# Substitutions in a nanobody against MltG

The target was MltG, a bacterial endolytic transglycosylase that cuts peptidoglycan strands. The site was a patch of helices and loops, with exposed hydrophobic side chains alongside several acidic ones.

Target sequence: MFSRSMGERKVIKFMADHFWRRITPEMEGQAKDLGFTLDEIVTLASIVEKEGGKKDEKPMVAAVFHNRLKRRMRLQSDPTVIYDIEDFDGNLKKRHLEEKTPYNTYQIRGLPPGPICNPGLDAIVAALYPAPVDYLYFVSKNNGTHHFSLNLKSHNKAVITYQIKRRK

Starting nanobody: EVQLVESGGGQVETGGSLRLSCQASGSYSLIKQMAWFRQRPGKEREFVATISFFYGLTTYGSSVKGRFTISRDNAKSTVYLQMNSLKPEDTAVYYCYAETKNGDSWGQGTQVTVSS

This is the structural model for those sequences.
């Protein structure tokens, strides 16, 4: 299995370049207002895309990452760890989270050097216009939606509640 | 400067519906997104729903998802909140919010009361 092949990188770059042709003045202005370059917005949007959820969850997921960046918290996004693993077998292990690689947001602060996928328009819009909330944590409800939390205590309770289904 | 005026609040029975409106006036081009928040008795103000102004991307708070729908009519500079399947716990003052280039704007709020 290849999480990051030569051909995959060329395809991702080509698709990201294709989206640049559709960037509007409103998007450029909003990125500037947020204090981000367009490249940084596309990078953030790629993380939002891979963290997933339904279309209407993306602005909330983006809000969590924006809030973490403002607080200088690590993003701690599993897809960014997986992106740097050449022989990923589907099982994300503690050693993967601990390895200091350019994309591993458990180890670096801020955004990775570039996108981890070609984000869709909805992810780009969500990165530019995150929901106006203060959440710092989220966990999957295993139904295509997430629970969002303001603090770690509430988050840990949510993990217990929604992780039970995964033990059938 | 953007001013927000809510309307459509009132009293309704459990299971009923209401539609809130929020009309924006002033510097329309400054609005980036609009949202609804609510403050339930004895609680802090909480997020209900948001819509990006130019792109129409929506998201909802978990307690209202599937029951409430946010929408916009750019020709009228108006955002709506369609509230269906209302419950007593939806009783709150509902506030319109606009994220603008120059900062945030808030409406004065409209009361929604859901009786059992």
């Amino acid at each position: 299995m290849f999480s990051r092949s030569m051909g995959e990188r060329k395809v991702i770059k080509f698709m990201a370049d294709h989206f640049w042709r559709r960037i509007t003045p409103e998007m450029e202005g909003q990125a500037k207002d947020l204090g981000f370059t367009l490249d940084e917005i596309v990078t953030l949007a790629s993380i939002v895309e891979k963290e997933g959820g339904k279309k209407d969850e993306k602005p909330m997921v983006a809000a969590v990452f924006h809030n973490r960046l403002k607080r200088r918290m690590r993003l701690q996004s599993d897809p960014t760890v997986i992106y740097d693993i050449e022989d990923f077998d589907g099982n994300l292990k503690k050693r993967h989270l601990e390895e200091k690689t350019p994309y591993n947001t458990y180890q670096i602060r801020g955004l990775p050097p570039g996108p981890i996928c070609n984000p869709g328009l909805d992810a780009i819009v969500a990165a530019l216009y995150p929901a106006p909330v203060d959440y710092l944590y989220f966990v999957s409800k295993n139904n295509g939606t997430h629970h969002f939390s303001l603090n770690l205590k509430s988050h840990n309770k949510a993990v217990i509640t929604y992780q039970i289904k995964r033990r059938k | 400067e953007v001013q927000l005026v809510e309307s459509g609040g009132g009293q309704v029975e459990t299971g009923g519906s209401l539609r809130l409106s929020c009309q924006a006036s002033g510097s329309y081009s400054l609005i980036k997104q609009m949202a609804w928040f609510r403050q339930r008795p004895g609680k802090e103000r909480e997020f209900v729903a948001t819509i990006s102004f130019f792109y129409g991307l929506t998201t909802y708070g978990s307690s209202v998802k599937g029951r409430f729908t946010i929408s916009r009519d750019n020709a009228k500079s108006t955002v709506y909140l369609q509230m269906n399947s209302l419950k007593p716990e939806d009783t709150a003052v509902y506030y319109c919010y606009a994220e603008t280039k120059n900062g945030d704007s808030w409406g004065q709020g409209t009361q929604v009361t859901v009786s059992s």

Every complex described here was modelled, and every binding outcome was predicted from those models, with nothing measured. Residues are numbered sequentially along each chain, without an antibody numbering scheme. Each candidate was made from the incumbent, the best design up to that point.

## p.Thr58Ile

Given p.Thr58Ile, the candidate was expected to fall short of the incumbent in binding MltG. Thr58 in CDR2 only grazed target Asp56 and Pro59, and isoleucine grazed Asp56 alone. Nearby, binder Thr50, Ser52 and Leu57 lost their packing against target Ala131, Tyr129 and Lys55, respectively, so the cost may have been an indirect disturbance of the loop.

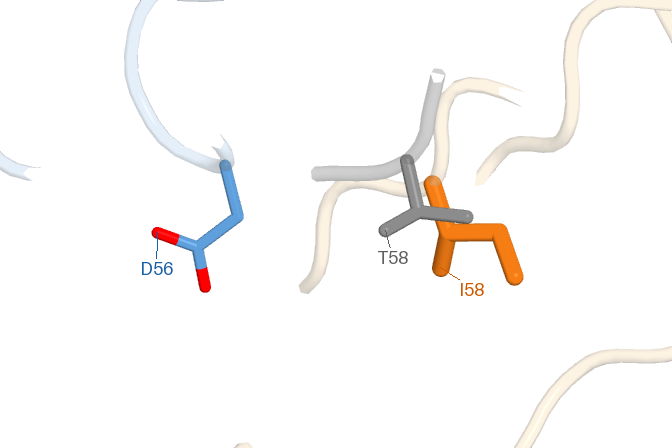
The p.Thr58Ile substitution beside target Asp56, with the old side chain gray, the new one orange and the target blue. Each close-up shows one of several predicted models, with close polar atoms joined by dashes; the text goes by what most predictions agree on, which may be fewer bonds.

## p.Glu99Lys

Judged against the incumbent, p.Glu99Lys conferred improved predicted binding, and it was carried forward. This CDR3 position hardly met the target, brushing Gln30 as glutamate and Pro132 as lysine. Those contacts did not explain the gain, although replacing a negative charge with a positive one plausibly suited the acidic site.

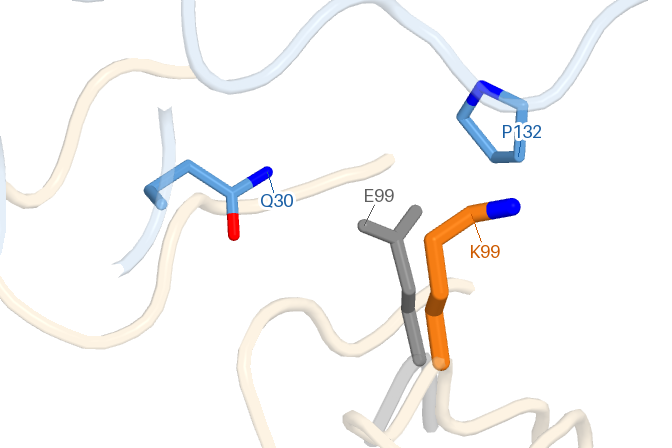
The p.Glu99Lys substitution with target Gln30 and Pro132.

## p.Lys32Tyr and p.Thr58Asn

Predicted affinity after p.Lys32Tyr and p.Thr58Asn stood far below the incumbent's. Lys32 in CDR1 had formed a salt bridge with target Asp33 and a hydrogen bond with Gln30. Tyrosine kept only the packing against target Tyr129, while binder Asn58 remained peripheral. Losing the lysine's polar contacts was a likely cause, but neither substitution was tested alone.

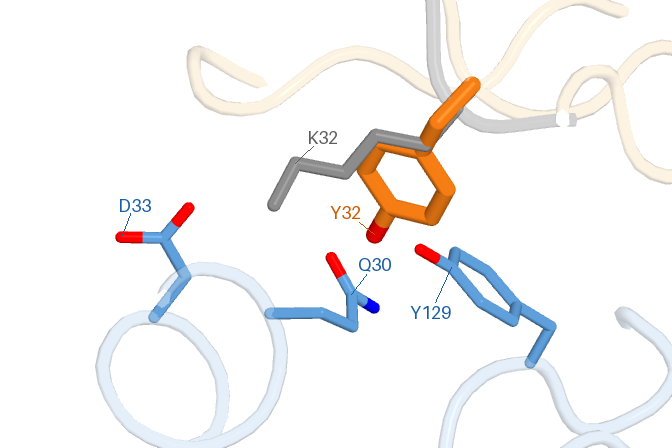
The p.Lys32Tyr substitution with target Gln30, Asp33 and Tyr129.

## p.Thr59Ile

With p.Thr59Ile, the candidate was expected to bind far more weakly than the incumbent. Thr59 in CDR2 had hydrogen-bonded to the backbone of target Asp56 and rested against Pro59 and Met60. Isoleucine touched all three but had no hydroxyl to offer, and binder Thr50 and Leu57 also lost some packing. The hydrogen bond probably helped seat the loop.

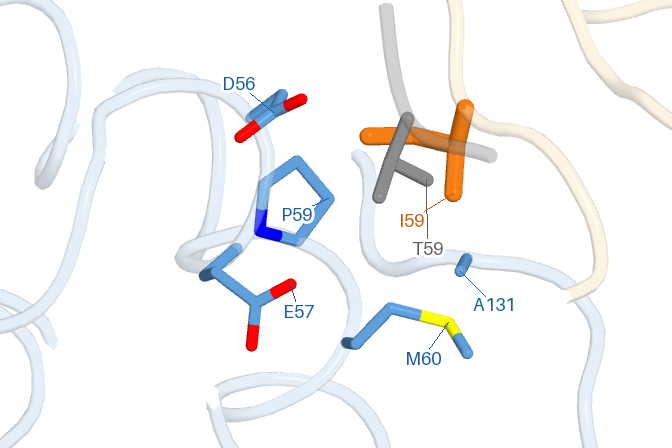
The p.Thr59Ile substitution with target Asp56, Pro59 and Met60.

## p.Leu57His

Compared with the incumbent, p.Leu57His gave diminished predicted binding. Leu57 in CDR2 had nestled among target Lys55, Pro59, Asp122, Val125 and Ala126, whereas histidine retained only Val125. A flat, polar ring apparently fitted this largely nonpolar surface less well than a branched aliphatic chain.

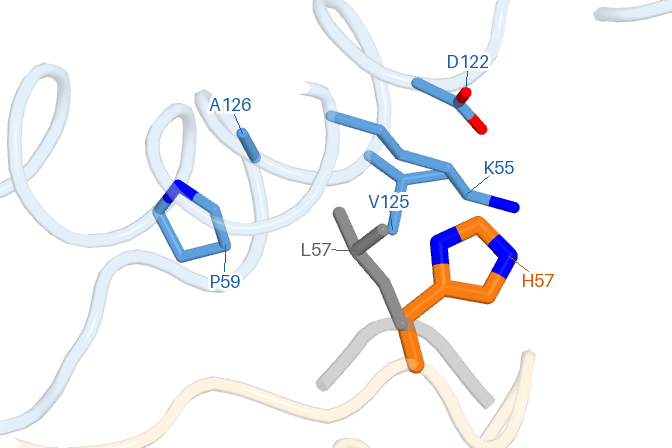
The p.Leu57His substitution with target Lys55, Pro59, Asp122, Val125 and Ala126.

## p.Phe54Val and p.Tyr55Phe

Modelled affinity after p.Phe54Val and p.Tyr55Phe, both in CDR2, fell far below the incumbent's. Phe55 preserved the tyrosine's packing against target Met27, Val125 and Tyr129 but lost its hydrogen bond to Thr24. Binder Val54 still met target Glu26 and added Tyr129. The missing hydroxyl, the smaller side chain at position 54, or both could have been responsible.

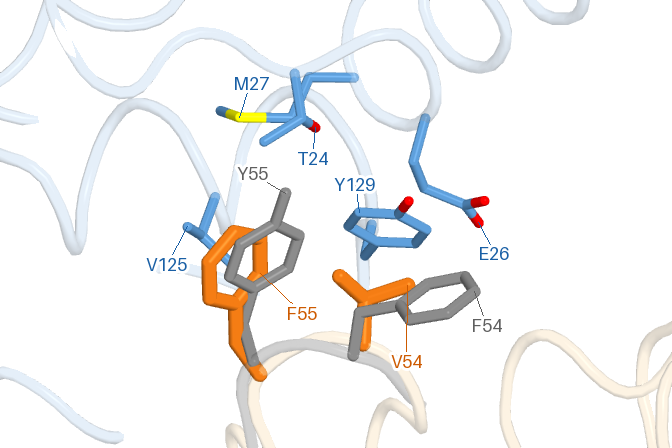
The p.Tyr55Phe and p.Phe54Val substitutions with target Thr24, Glu26, Met27, Val125 and Tyr129.

## p.Lys32Asn, p.Tyr55Phe and p.Lys101Arg

Given p.Lys32Asn, p.Tyr55Phe and p.Lys101Arg, binding was expected to fall far short of the incumbent's. No reliable binding geometry emerged, leaving the new contacts unknown. The substitutions removed the charge that had paired with target Asp33 and the hydroxyl that had bonded to Thr24, and also altered a CDR3 residue lying against Asp33. Their effects could not be separated.

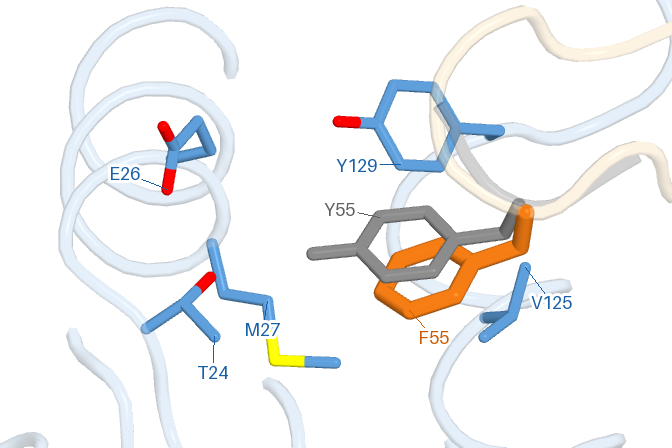
The p.Tyr55Phe substitution with target Thr24, Met27, Val125 and Tyr129.

## p.Phe54Asn, p.Tyr55Leu and p.Tyr97Ile

Against the incumbent, p.Phe54Asn, p.Tyr55Leu and p.Tyr97Ile sharply reduced predicted binding. Binder Phe54 had lain against target Glu26, Tyr55 against the patch around target Met27, and Tyr97 in CDR3 against target Pro132. Removing these rings together may have cost too much packing surface, but the modelled complex was too uncertain to tell.

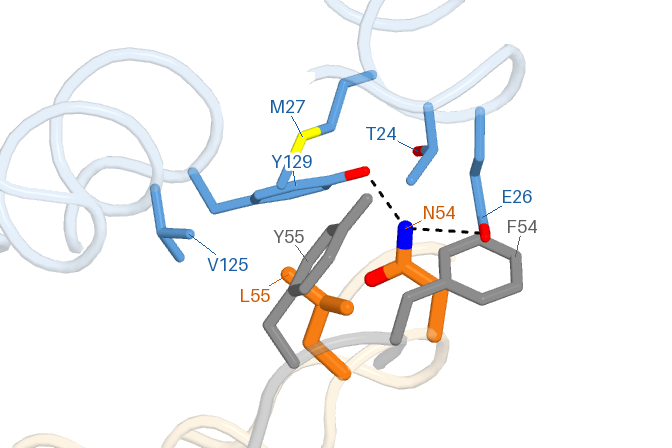
The p.Tyr55Leu and p.Phe54Asn substitutions with target Thr24, Glu26, Met27, Val125 and Tyr129.

## p.Ser52Gly, p.Phe54Val and p.Tyr55Arg

Computed affinity after p.Ser52Gly, p.Phe54Val and p.Tyr55Arg stood far below the incumbent's. The nanobody shifted, with Arg55 leaving the tyrosine's hydrophobic patch for target Gly29, Gln30 and a salt bridge to Asp33. Binder Gly52 and Val54 made only glancing contacts. Binder Lys32 lost its hydrogen bond to target Gln30, and binder Lys99 approached the like-charged target Lys70. The new salt bridge apparently could not offset these changes.

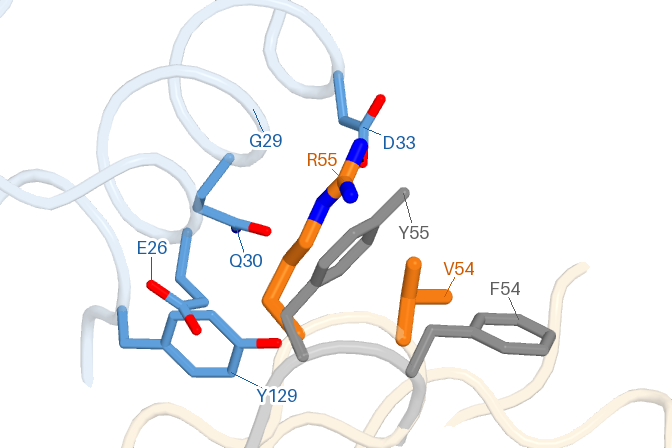
The p.Tyr55Arg and p.Phe54Val substitutions, with the old binder laid onto the new pose, near target Glu26, Gly29, Gln30, Asp33 and Tyr129.

## p.Phe54Tyr and p.Tyr55Lys

With p.Phe54Tyr and p.Tyr55Lys, the candidate was expected to roughly equal the incumbent in binding, and it was not adopted. Binder Lys55 touched only target Val125. However, Tyr54 took over the hydrogen bond to target Thr24 and the packing against Met27, Val125 and Tyr129, while keeping Glu26. This suggested that a tyrosine could serve the patch from either position.

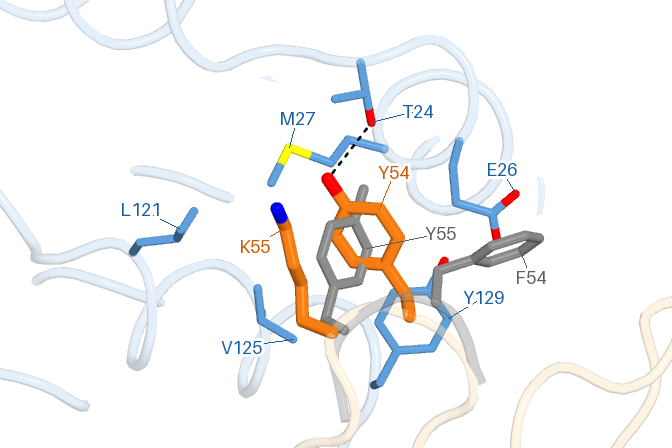
The p.Phe54Tyr and p.Tyr55Lys substitutions with target Thr24, Glu26, Met27, Val125 and Tyr129.

## p.Gln33Val and p.Asp104Glu

Judged against the incumbent, p.Gln33Val and p.Asp104Glu improved predicted binding, and both were kept. Gln33 in CDR1 had hydrogen-bonded to the backbone of target Tyr129 and Pro130. Valine instead packed against Tyr129 and Pro132, while binder Phe47 lost contact with that proline. Position 104 in CDR3 made no consistent contact before or after. Nonpolar packing by Val33 was therefore the more obvious explanation, though it was never isolated.

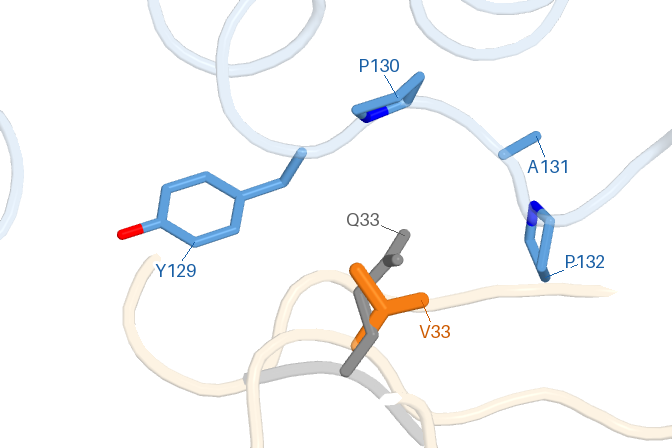
The p.Gln33Val substitution with target Tyr129, Pro130, Ala131 and Pro132.

## p.Leu30Lys and p.Phe53Ser

Predicted affinity after p.Leu30Lys and p.Phe53Ser stood about level with the incumbent's, and neither was retained. Position 30 in CDR1 stayed off the interface, and position 53 in CDR2 gained only a faint contact with target Tyr129. Binder Tyr55 lost its hold on target Thr24, Met27 and Tyr129, while binder Phe54 picked up Met27, Val125 and Tyr129. One ring again seemed to cover for its neighbour, this time without the hydrogen bond.

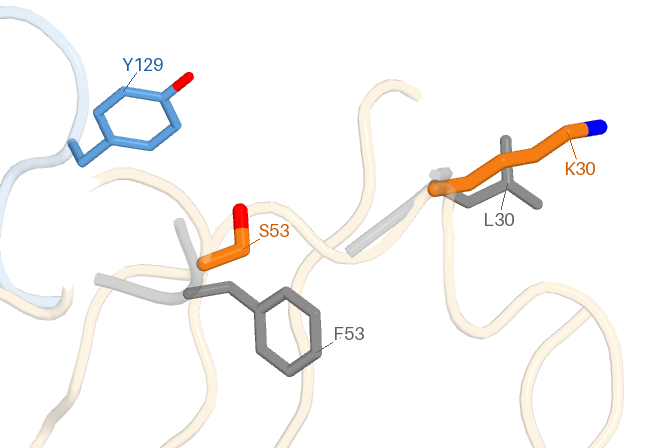
The p.Phe53Ser and p.Leu30Lys substitutions with target Tyr129.

## p.Ser52Ala, p.Phe53Arg and p.Phe54Leu

Given p.Ser52Ala, p.Phe53Arg and p.Phe54Leu, the candidate was expected to surpass the incumbent in binding, and it took its place. In CDR2, Ala52 and Leu54 kept their predecessors' contacts with target Tyr129 and Glu26, respectively. Arg53 found no steady partner, and binder Thr59 lost contact with target Met60. The contacts thus left the gain unexplained, although extra positive charge near an acidic surface may have contributed.

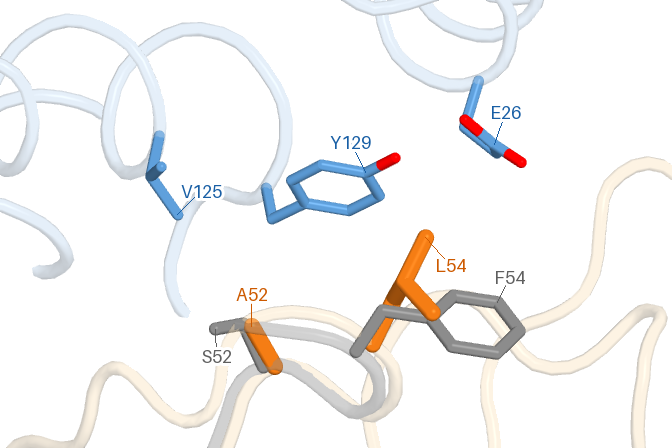
The p.Ser52Ala and p.Phe54Leu substitutions with target Glu26, Val125 and Tyr129.

## p.Thr58Tyr and p.Lys101Arg

Relative to the incumbent, p.Thr58Tyr and p.Lys101Arg conferred essentially no change in predicted binding, so the incumbent stayed. Tyr58 skimmed target Asp56 and Pro59 as threonine had. Arg101 still lay against target Asp33 but lacked the salt bridge that Lys101 had by then formed, while binder Val33 regained packing against target Pro132. These changes may have been minor or may have cancelled out.

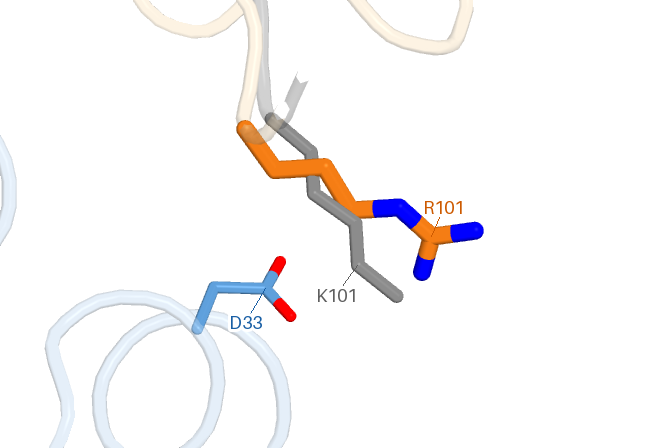
The p.Lys101Arg substitution with target Asp33.

## p.Thr50Arg

Modelled affinity after p.Thr50Arg stood far below the incumbent's. Thr50 in CDR2 had sat against target Ala131 and Pro132. The candidate could not be placed on the target with confidence, but a long, charged side chain plausibly did not fit this close, nonpolar contact.

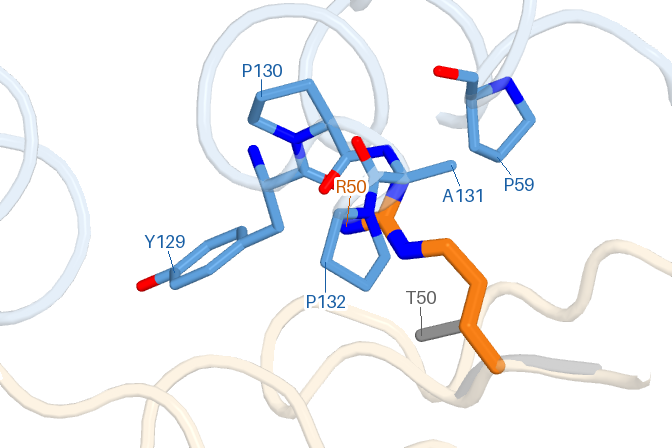
The p.Thr50Arg variant laid onto the earlier design's pose, with target Pro59, Tyr129, Pro130, Ala131 and Pro132.

## The resulting design and what MltG wanted

The best design carried p.Gln33Val, p.Ser52Ala, p.Phe53Arg, p.Phe54Leu, p.Glu99Lys and p.Asp104Glu. It was predicted to bind far better than the starting nanobody, with a confidently modelled interface.

Final nanobody: EVQLVESGGGQVETGGSLRLSCQASGSYSLIKVMAWFRQRPGKEREFVATIARLYGLTTYGSSVKGRFTISRDNAKSTVYLQMNSLKPEDTAVYYCYAKTKNGESWGQGTQVTVSS

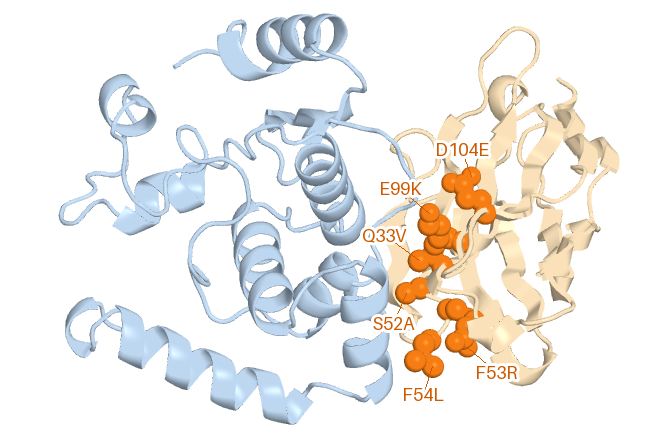
The whole final complex, with the target pale blue, the binder pale orange and the side chains that differ from the start as orange spheres.

The predictions favored an aromatic ring over target Met27, Val125 and Tyr129. Binder Tyr55 usually supplied it, along with a hydrogen bond to target Thr24, though a ring at position 54 could stand in. Elsewhere in CDR2, they favored a compact Thr50, an aliphatic Leu57, and Thr59 bonding to the backbone of target Asp56.

The preferred design also set binder Lys32 and Lys101 against target Asp33, and small nonpolar side chains at binder positions 33 and 52 against target Tyr129. Binder Phe37, Phe47 and Tyr97 covered target Pro132 and Val133, and added positive charge at the periphery appeared helpful.

The predictions disfavored arginine at binder position 50, histidine at 57, isoleucine at 58 or 59, and combinations that removed Lys32 or left neither position 54 nor 55 a tyrosine.